User: What is the target, and where does the antibody sit on it?

The target sequence is: MDIRTLRYFVEVVRQQSFTRAAEKLFVTQPTISKMLKNLEDELNCTLLIRDGRRLLLTDTGRVVFRARAGDFGRIPPAGIRA

The starting Fv, VH then VL, is: VH: QVQLQESGPGLVKPSETLSLTCTVSGFSVSSYDYSWIRQPPGKGLEWIGYISQDGTTEFHSPLKSRVTISVDTSKNQFSLKLSSVTAADTAVYYCAKDRLQLPPGVYGPGEYDYWGQGTLVTVSS VL: DIQMTQSPSSLSASVGDRVTITCRASENVGDNVAWYQQKQGKAPKLLLYAADDLEDGVPSRFSGSGSGTDYTLTISSLQPEDFATYFCQHSDFFTSTFGQGTKLEIK

In silico complex, binder last:
């Protein structure tokens, strides 16, 4: 399991947005989407569901987030980090 | 036709447990997620907690140690218990339905399209 | 927890006025912002969700906008039935928070 895929997932949950998480992590939105899909494929489960504009977190997604979120610090707003 | 209706005692003594029931009409209580939301007189709305279709709950952190939310599918109802009440718990209590019908295994509070009329609960000796 | 701060806390306006109510979040909340109208003695009524999506049956004079931490509700031409208290709401995956409300009164 790639630690970057976990970091990306944690940030998507914190931002509630693929686009905003991508901005915070200085990657493209397609990159973060692909990494999340790879994580879900590796775990053989669904962590997030997109329902129109509402992003939803599955019960497995909650377990993963609660277990791993402490491994990654919060990222300041985009454009502030040097 | 979708309807939610709160019921329970309007007066509760300090240190006792506030207990309310929301009766759901027009659909199965198992079809949606719900929240309890309260409003102290003359003040704003405070989210208390939610219950999902499978019984998963989350609560407003300051209330978490005193709150229980449960569902009774046989009566098409869900309920709120708030223990150790004080005058600060005096409020109109609302039950409310999430606007989305979420798939199994998905949780979280959302937006509420149907609300009960509300019931005033006064905490007084 | 995220805090939602509305401004103004109250406002007086005349029928036909354009009214704007602001909701500021303590953190970036995405588009997960809803707006409710509450008439005295009644339950809240959902107006908008996802920052700018209009709930079915809500008049088109209501609109929403904003991003990041700043969100607005606009009433383009105020009607007599629009005098009420308005609340913004944010929900994350775990909890929900309402703004403190904005009371809209007749001038």
């Amino acid at each position: 399991m790639d630690i970057r895929t976990l970091r990306y997932f944690v940030e998507v949950v914190r931002q509630q947005s693929f686009t905003r998480a991508a901005e915070k992590l200085f990657v493209t939105q397609p990159t973060i989407s692909k990494m999340l899909k790879n994580l879900e494929d590796e775990l053989n489960c669904t962590l997030l569901i997109r329902d129109g504009r509402r992003l939803l977190l599955t019960d497995t997604g909650r377990v993963v987030f609660r277990a791993r979120a402490g491994d990654f610090g919060r990222i300041p707003p985009a454009g502030i980090r040097a | 036709q979708v309807q939610l209706q709160e019921s329970g005692p309007g007066l509760v003594k300090p240190s006792e447990t506030l207990s309310l029931t929301c009766t759901v009409s027009g659909f199965s209580v198992s079809s949606y997620d719900y929240s309890w939301i309260r409003q102290p007189p003359g003040k704003g709305l405070e989210w208390i907690g939610y219950i999902s279709q499978d019984g998963t709950t989350e609560f407003h952190s300051p209330l978490k140690s005193r709150v229980t939310i449960s569902v009774d599918t046989s009566k098409n109802q869900f309920s709120l218990k708030l223990s150790s009440v004080t005058a600060a718990d005096t409020a109109v209590y609302y039950c409310a339905k999430d606007r989305l019908q979420l798939p199994p295994g998905v949780y979280g509070p959302g937006e509420y399209d149907y609300w009960g009329q509300g019931t005033l609960v006064t905490v007084s000796s | 927890d995220i805090q939602m701060t509305q401004s103004p806390s109250s406002l007086s306006a005349s029928v036909g006025d354009r009214v704007t109510i602001t909701c500021r979040a303590s953190e970036n909340v995405g588009d997960n912002v809803a707006w409710y109208q509450q008439k005295q003695g009644k339950a809240p009524k959902l107006l908008l969700y996802a920052a700018d999506d209009l709930e079915d049956g809500v008049p088109s004079r209501f609109s929403g906008s904003g991003s990041g931490t700043d969100y607005t509700l606009t009433i383009s031409s105020l009607q007599p039935e629009d005098f009420a208290t308005y609340f913004c709401q944010h929900s994350d995956f775990f909890t929900s928070t309402f703004g403190q409300g904005t009371k809209l009164e007749i001038k």

Advisor: The target is the ben and cat operon transcriptional regulator of Gammaproteobacteria, possibly just one domain. The site combines a strand around R54–L57 with nearby loops and helices bearing V13, Q16, R20, R53, D59, R62 and R66. Structures and outcomes alike are computed, with every effect based on how a predicted interface scores. H: and L: mark the antibody's heavy and light chains, each numbered sequentially; unprefixed residues are the target's.

User: L:D31 in CDR-L1 only grazes R53. Should L:D31→F go into affinity maturation?

Advisor: No; it is predicted to undermine binding. The mutant has no dependable pose, perhaps because it removes a negative charge near an arginine.

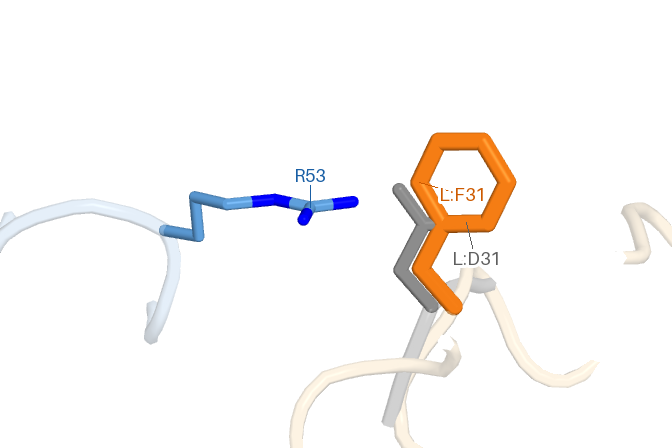
L:D31→F near R53, overlaid on the earlier pose, with the old side chain gray, the new orange and the target blue. Here and below, any dashes link polar atoms that lie close in one sampled model; the text follows the consensus of the predictions, so the two can differ.

User: In CDR-H3, H:D98 forms a salt bridge with R54, and H:G108 brushes R54 and R62. Does H:D98→V + H:G108→W leave affinity intact?

Advisor: No, predicted affinity drops, and the placement is uncertain. Valine cannot keep the salt bridge and tryptophan may crowd the loop; either could be responsible.

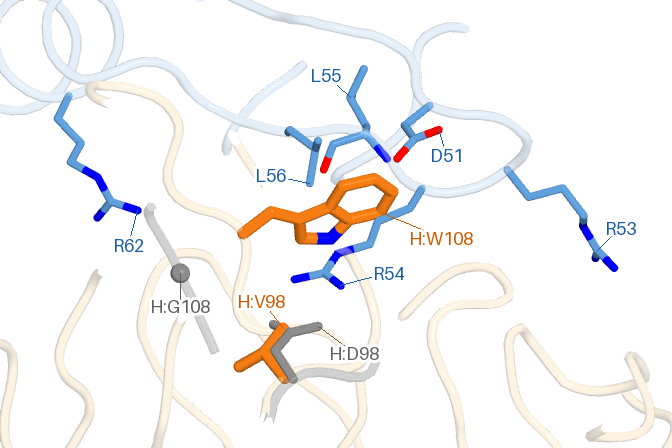
H:D98→V + H:G108→W on the earlier pose, near R54, L56 and R62.

User: H:T56 in CDR-H2 has no stable contact, while H:Y107 lies against D59 and R62, its backbone bonding to R62. Does H:T56→I + H:Y107→I + L:D31→F hurt or help?

Advisor: It hurts predicted binding. No reliable pose emerges, so contacts cannot explain why.

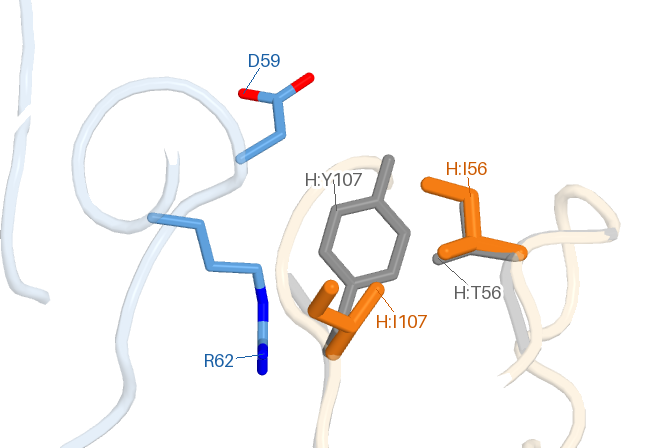
H:T56→I and H:Y107→I on the earlier pose, with D59 and R62.

User: H:L100 in CDR-H3 rests against R54. Does H:T56→I + H:L100→S + L:D31→F leave binding unchanged?

Advisor: No, predicted binding goes up, and this becomes the working design. H:S100 and L:F31 touch the target only lightly, and H:I56 has no stable contact. The pose shifts, however: the L:F93 backbone bonds to Q16 and L:F94 reaches V13. A smaller residue beside R54 may allow this, though serine's contribution is not isolated.

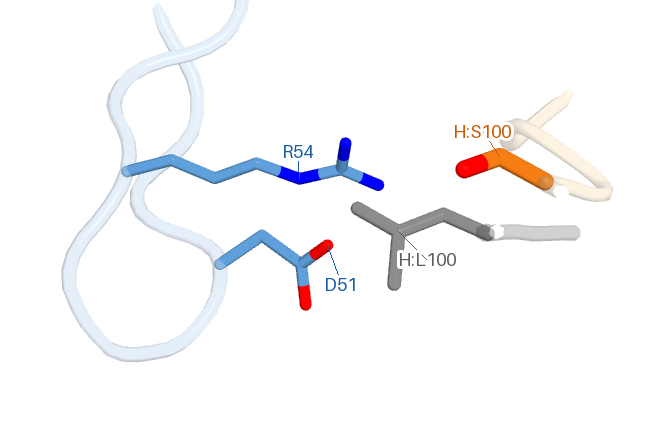
H:L100→S with D51 and R54.

User: H:P103 has no lasting contact. In CDR-L3, L:F93 covers V13, Q16 and L55–L57, with backbone bonds to Q16 and R62, while L:F94 meets V13, L57 and F65. Should H:P103→V + L:F93→L + L:F94→D go forward?

Advisor: No; modelled binding is far weaker, with no trustworthy pose. Losing both rings and putting a charge against a hydrophobic patch is a likely cause.

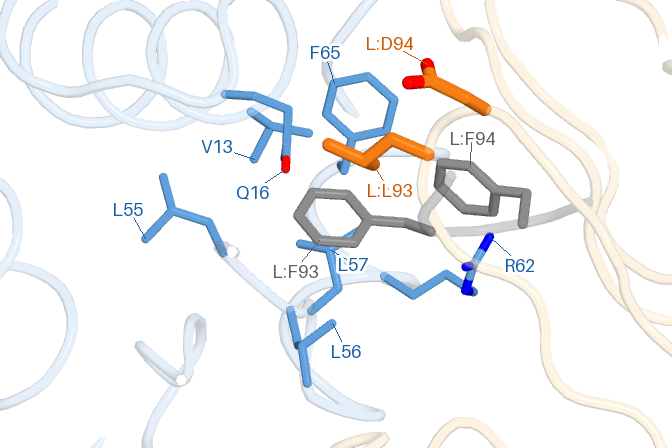
L:F93→L and L:F94→D near V13, L55–L57 and F65.

User: H:S100 skims R54, and L:F31 skims R53. Does reverting them, H:S100→L + L:F31→D, preserve affinity?

Advisor: No, predicted affinity falls sharply and the pose becomes uncertain. H:T56→I alone therefore seems unable to supply the earlier gain.

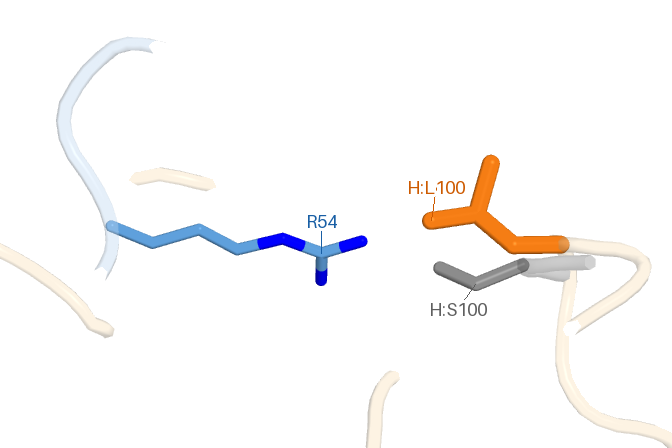
H:S100→L on the earlier pose, beside R54.

User: L:G30 is just within reach of R20, as H:S100 is of R54. Does H:S100→A + L:G30→L hurt or help?

Advisor: It hurts badly in the prediction, leaving no clear placement. The missing hydroxyl or leucine's bulk in CDR-L1 could be responsible.

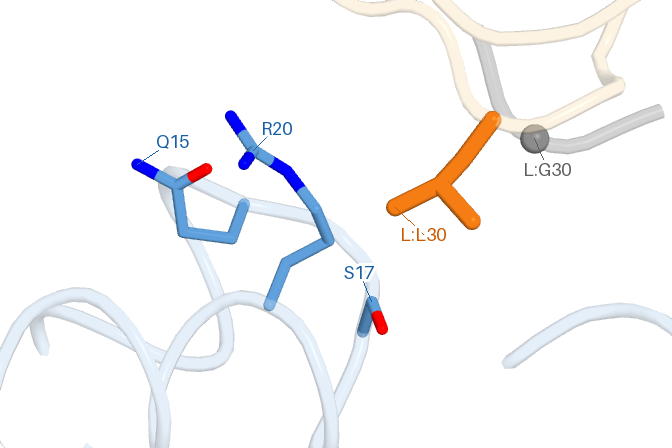
L:G30→L near Q15, S17 and R20.

User: H:Y107 still contacts D59 and R62, H:G110 has no stable partner, and L:G30 grazes R20. Is binding unchanged by H:Y107→I + H:G110→M + L:G30→A?

Advisor: No, computed binding rises, and the working design takes all three. H:I107 lies against L57 and forms a backbone-to-backbone hydrogen bond with it. L:A30 brushes Q15–S17, while H:M110 finds no partner. L:D92 now meets Q16, though L:F93 loses its bond there. Isoleucine favors strand geometry and suits a leucine neighbor, which may help, but it also appeared in an earlier, weaker mutant.

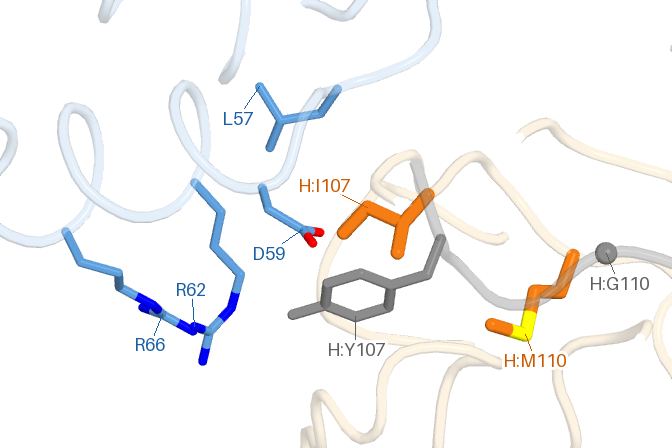
H:Y107→I and H:G110→M with L57, D59, R62 and R66.

User: L:S91 in CDR-L3 makes slight contact with Q16. Should L:S91→P go into maturation?

Advisor: Yes; it is predicted to boost binding and joins the working design. The L:P91 backbone hydrogen-bonds to Q16. Proline's ring may hold the loop in a shape that suits this site.

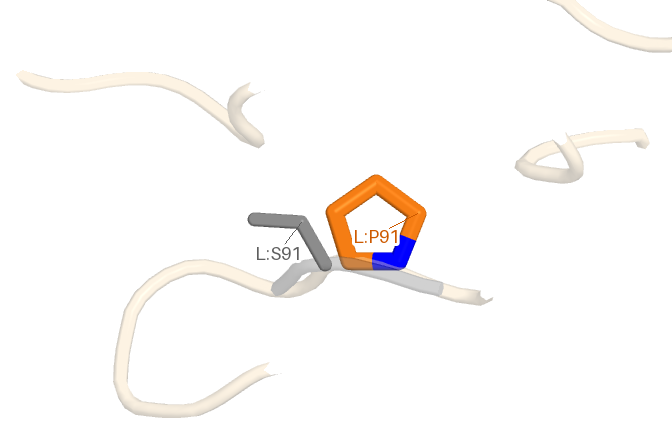
L:S91→P, with no target residue close enough to draw.

User: H:E111 grazes R54, L:N28 leans on R20, and L:F93 spans V13, Q16 and L55–L57. Does affinity survive H:E111→D + L:N28→L + L:F93→L?

Advisor: No, predicted affinity drops steeply. The pose shifts, H:D111 loses R54, and the bond from L:P91 to Q16 disappears. L:L28 keeps R20, but L:L93 retains only L57, suggesting that leucine cannot fill the ring's space.

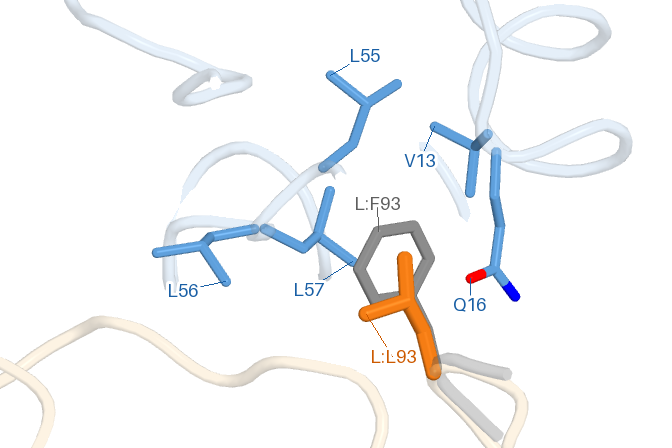
L:F93→L with V13, Q16 and L55–L57.

User: H:G108 lightly touches L55 and L56, with L:N28 and L:F93 as before. Does H:G108→S + L:N28→T + L:F93→M hurt or help?

Advisor: It hurts modelled binding greatly. L:T28 keeps R20, and H:S108 has no stable contact. L:M93 holds L55–L57 but misses V13 and Q16, while L:P91 and L:D92 also lose their hold on Q16. New contacts, H:I56 with D59 and L:F94 with R62, do not compensate. Flexible methionine may be a poor substitute for a flat ring.

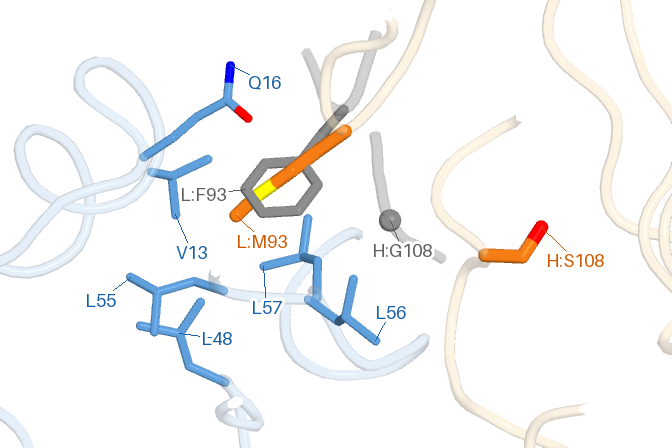
L:F93→M and H:G108→S near V13, Q16 and L55–L57.

User: H:S100 now hydrogen-bonds to R54, and H:G108 skims L55 and L56. Does H:S100→G + H:G108→K leave binding unchanged?

Advisor: No, predicted binding goes down. H:G100 loses R54, while H:K108 still only skims the leucines. The lost bond may matter, as may an added positive charge near an arginine-rich surface.

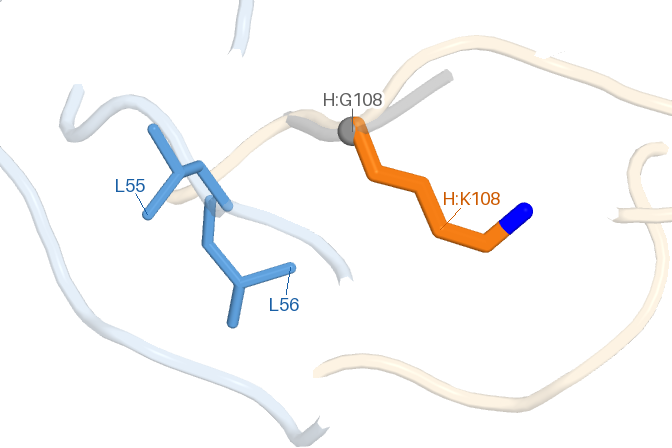
H:G108→K beside L55 and L56.

User: L:F94 sits against V13, L57, F65 and R66. Is L:F94→L worth carrying forward?

Advisor: No; it is expected to undermine binding severely. Leucine keeps F65 and R66 and picks up R62, but loses V13 and L57. L:D92 trades its packing against Q16 for a hydrogen bond. This lone replacement suggests that the ring is needed to span the hydrophobic patch.

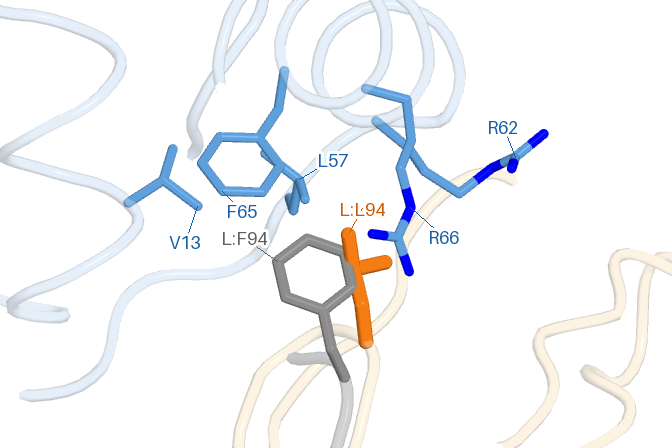
L:F94→L with V13, L57, R62, F65 and R66.

User: L:P91 has its backbone bond to Q16. Does L:P91→N leave affinity intact?

Advisor: No, computed affinity drops, although asparagine keeps that bond. CDR-H3 gains contacts with I49, R54 and R62, but loses the H:S100 bond to R54 and the packing of H:I107 against L57. Proline's value may thus lie in loop shape more than in the bond itself.

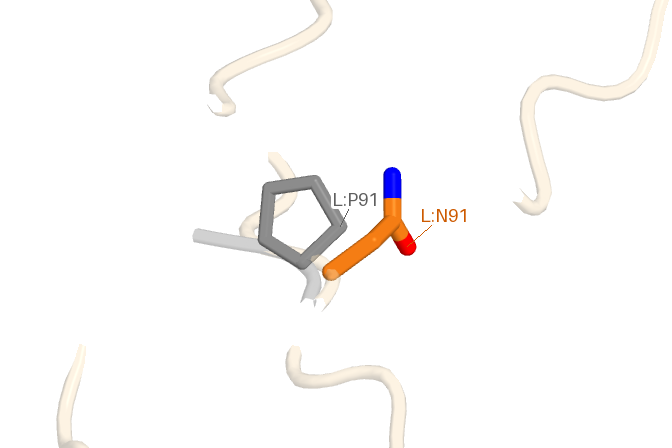
L:P91→N, with no target residue near enough to show.

User: L:F93 covers V13, Q16 and L55–L57. Does L:F93→W hurt or help?

Advisor: It hurts predicted binding heavily. Tryptophan keeps those neighbors, reaches L48, and adds hydrogen bonds to Q16 and the L55 backbone, yet L:P91 loses its bond to Q16. The contacts alone explain little of so large a fall; the bigger ring may distort CDR-L3.

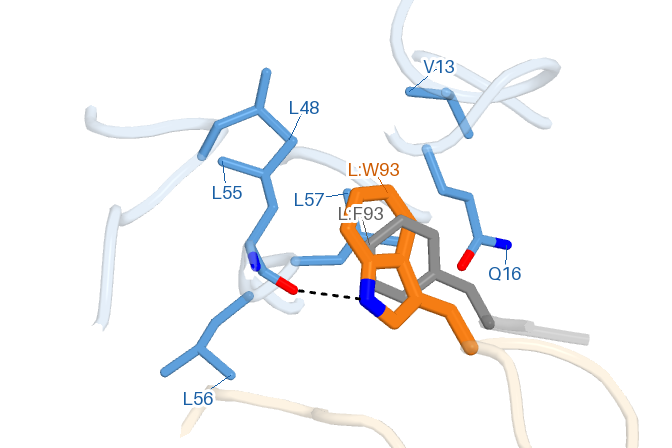
L:F93→W with V13, Q16, L48 and L55–L57.

User: H:I107 lies along L57 and bonds to its backbone, H:G108 brushes L55 and L56, and L:D92 rests on Q16. Is binding unchanged by H:I107→Y + H:G108→N + L:D92→H?

Advisor: No, modelled binding goes far down. H:Y107 keeps the backbone bond but moves its side chain to T58, D59 and R62, hydrogen-bonding to D59. H:N108 grazes R54 and L56. L:H92 meets R14 and Q16 and bonds to the V13 and R14 backbones, while H:E58 and L:F94 gain R62. These additions leave the drop unexplained, though the lost packing against L57 may contribute.

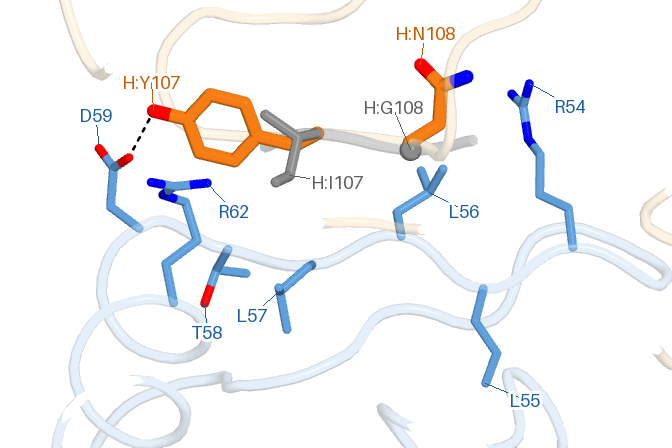
H:I107→Y and H:G108→N near R54–D59 and R62.

User: H:G108 skims L55 and L56, L:H90 skims Q16, and L:F94 contacts V13, L57, F65 and R66. Should H:G108→E + L:H90→F + L:F94→G go into maturation?

Advisor: No; predicted binding is much weaker, and the pose is unresolved. Removing the L:F94 ring is a plausible cause, since even leucine fares poorly there.

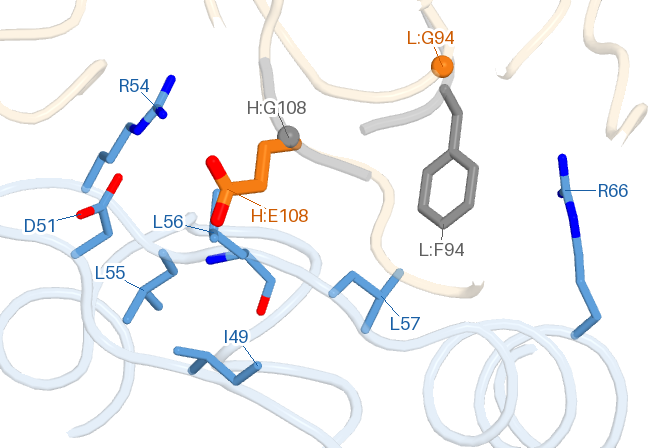
L:F94→G and H:G108→E on the earlier pose, near R54–L57 and R66.

User: H:D54 in CDR-H2 sits near the like-charged D59, and L:N32 in CDR-L1 now just touches Q16. Does H:D54→S + L:N32→H leave affinity intact?

Advisor: Predicted affinity actually increases, so both enter the working design. H:S54 hydrogen-bonds to D59, presumably replacing repulsion with attraction. L:H32 bonds to the Q16 backbone and lies against Q16 and R54, and H:P109 also meets R54. Either replacement could account for the gain.

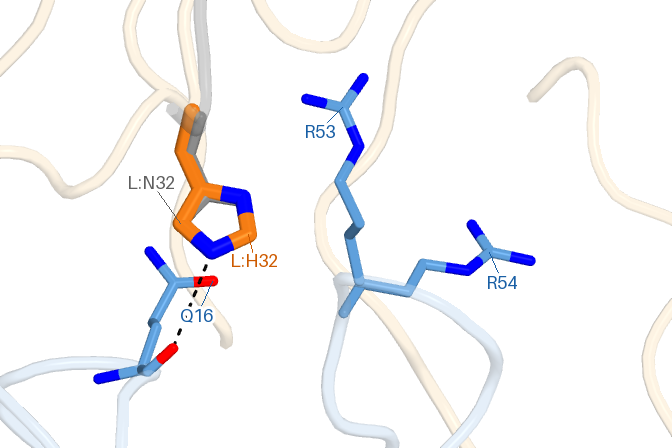
L:N32→H with Q16, R53 and R54.

User: Which design is best overall?

Advisor: This latest one, predicted to bind far better than the start, with a confidently modelled interface. It carries H:D54→S + H:T56→I + H:L100→S + H:Y107→I + H:G110→M + L:G30→A + L:D31→F + L:N32→H + L:S91→P.

Its sequence is: VH: QVQLQESGPGLVKPSETLSLTCTVSGFSVSSYDYSWIRQPPGKGLEWIGYISQSGITEFHSPLKSRVTISVDTSKNQFSLKLSSVTAADTAVYYCAKDRSQLPPGVIGPMEYDYWGQGTLVTVSS VL: DIQMTQSPSSLSASVGDRVTITCRASENVAFHVAWYQQKQGKAPKLLLYAADDLEDGVPSRFSGSGSGTDYTLTISSLQPEDFATYFCQHPDFFTSTFGQGTKLEIK

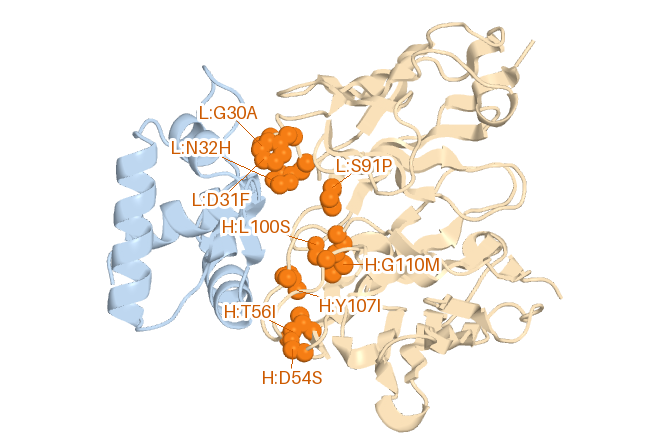
The final complex, target pale blue and binder pale orange, with side chains that differ from the start as orange spheres.

User: What does this target want from a binder?

Advisor: The predictions favor phenylalanines at L:93 and L:94 over the hydrophobic patch of V13, L55–L57 and F65, and proline at L:91, with the clearest evidence at these positions. They also favor CDR-H3 running along the target strand, with hydrophobic H:L102, H:V106 and H:I107 against L56 and L57, and backbone bonds to L57 and D59.

Around that core, the best model uses serines at H:100 and H:54 to bond with R54 and D59, and histidine at L:32 against Q16. Acidic side chains meet the arginines: L:D52 and L:D53 pair with R53, and H:E58 with R62 and R66.

The predictions argue against shrinking either phenylalanine or enlarging L:F93. More tentatively, they favor avoiding an acid beside D59 and keeping H:G108, whose replacements all come in weaker mutants with other changes.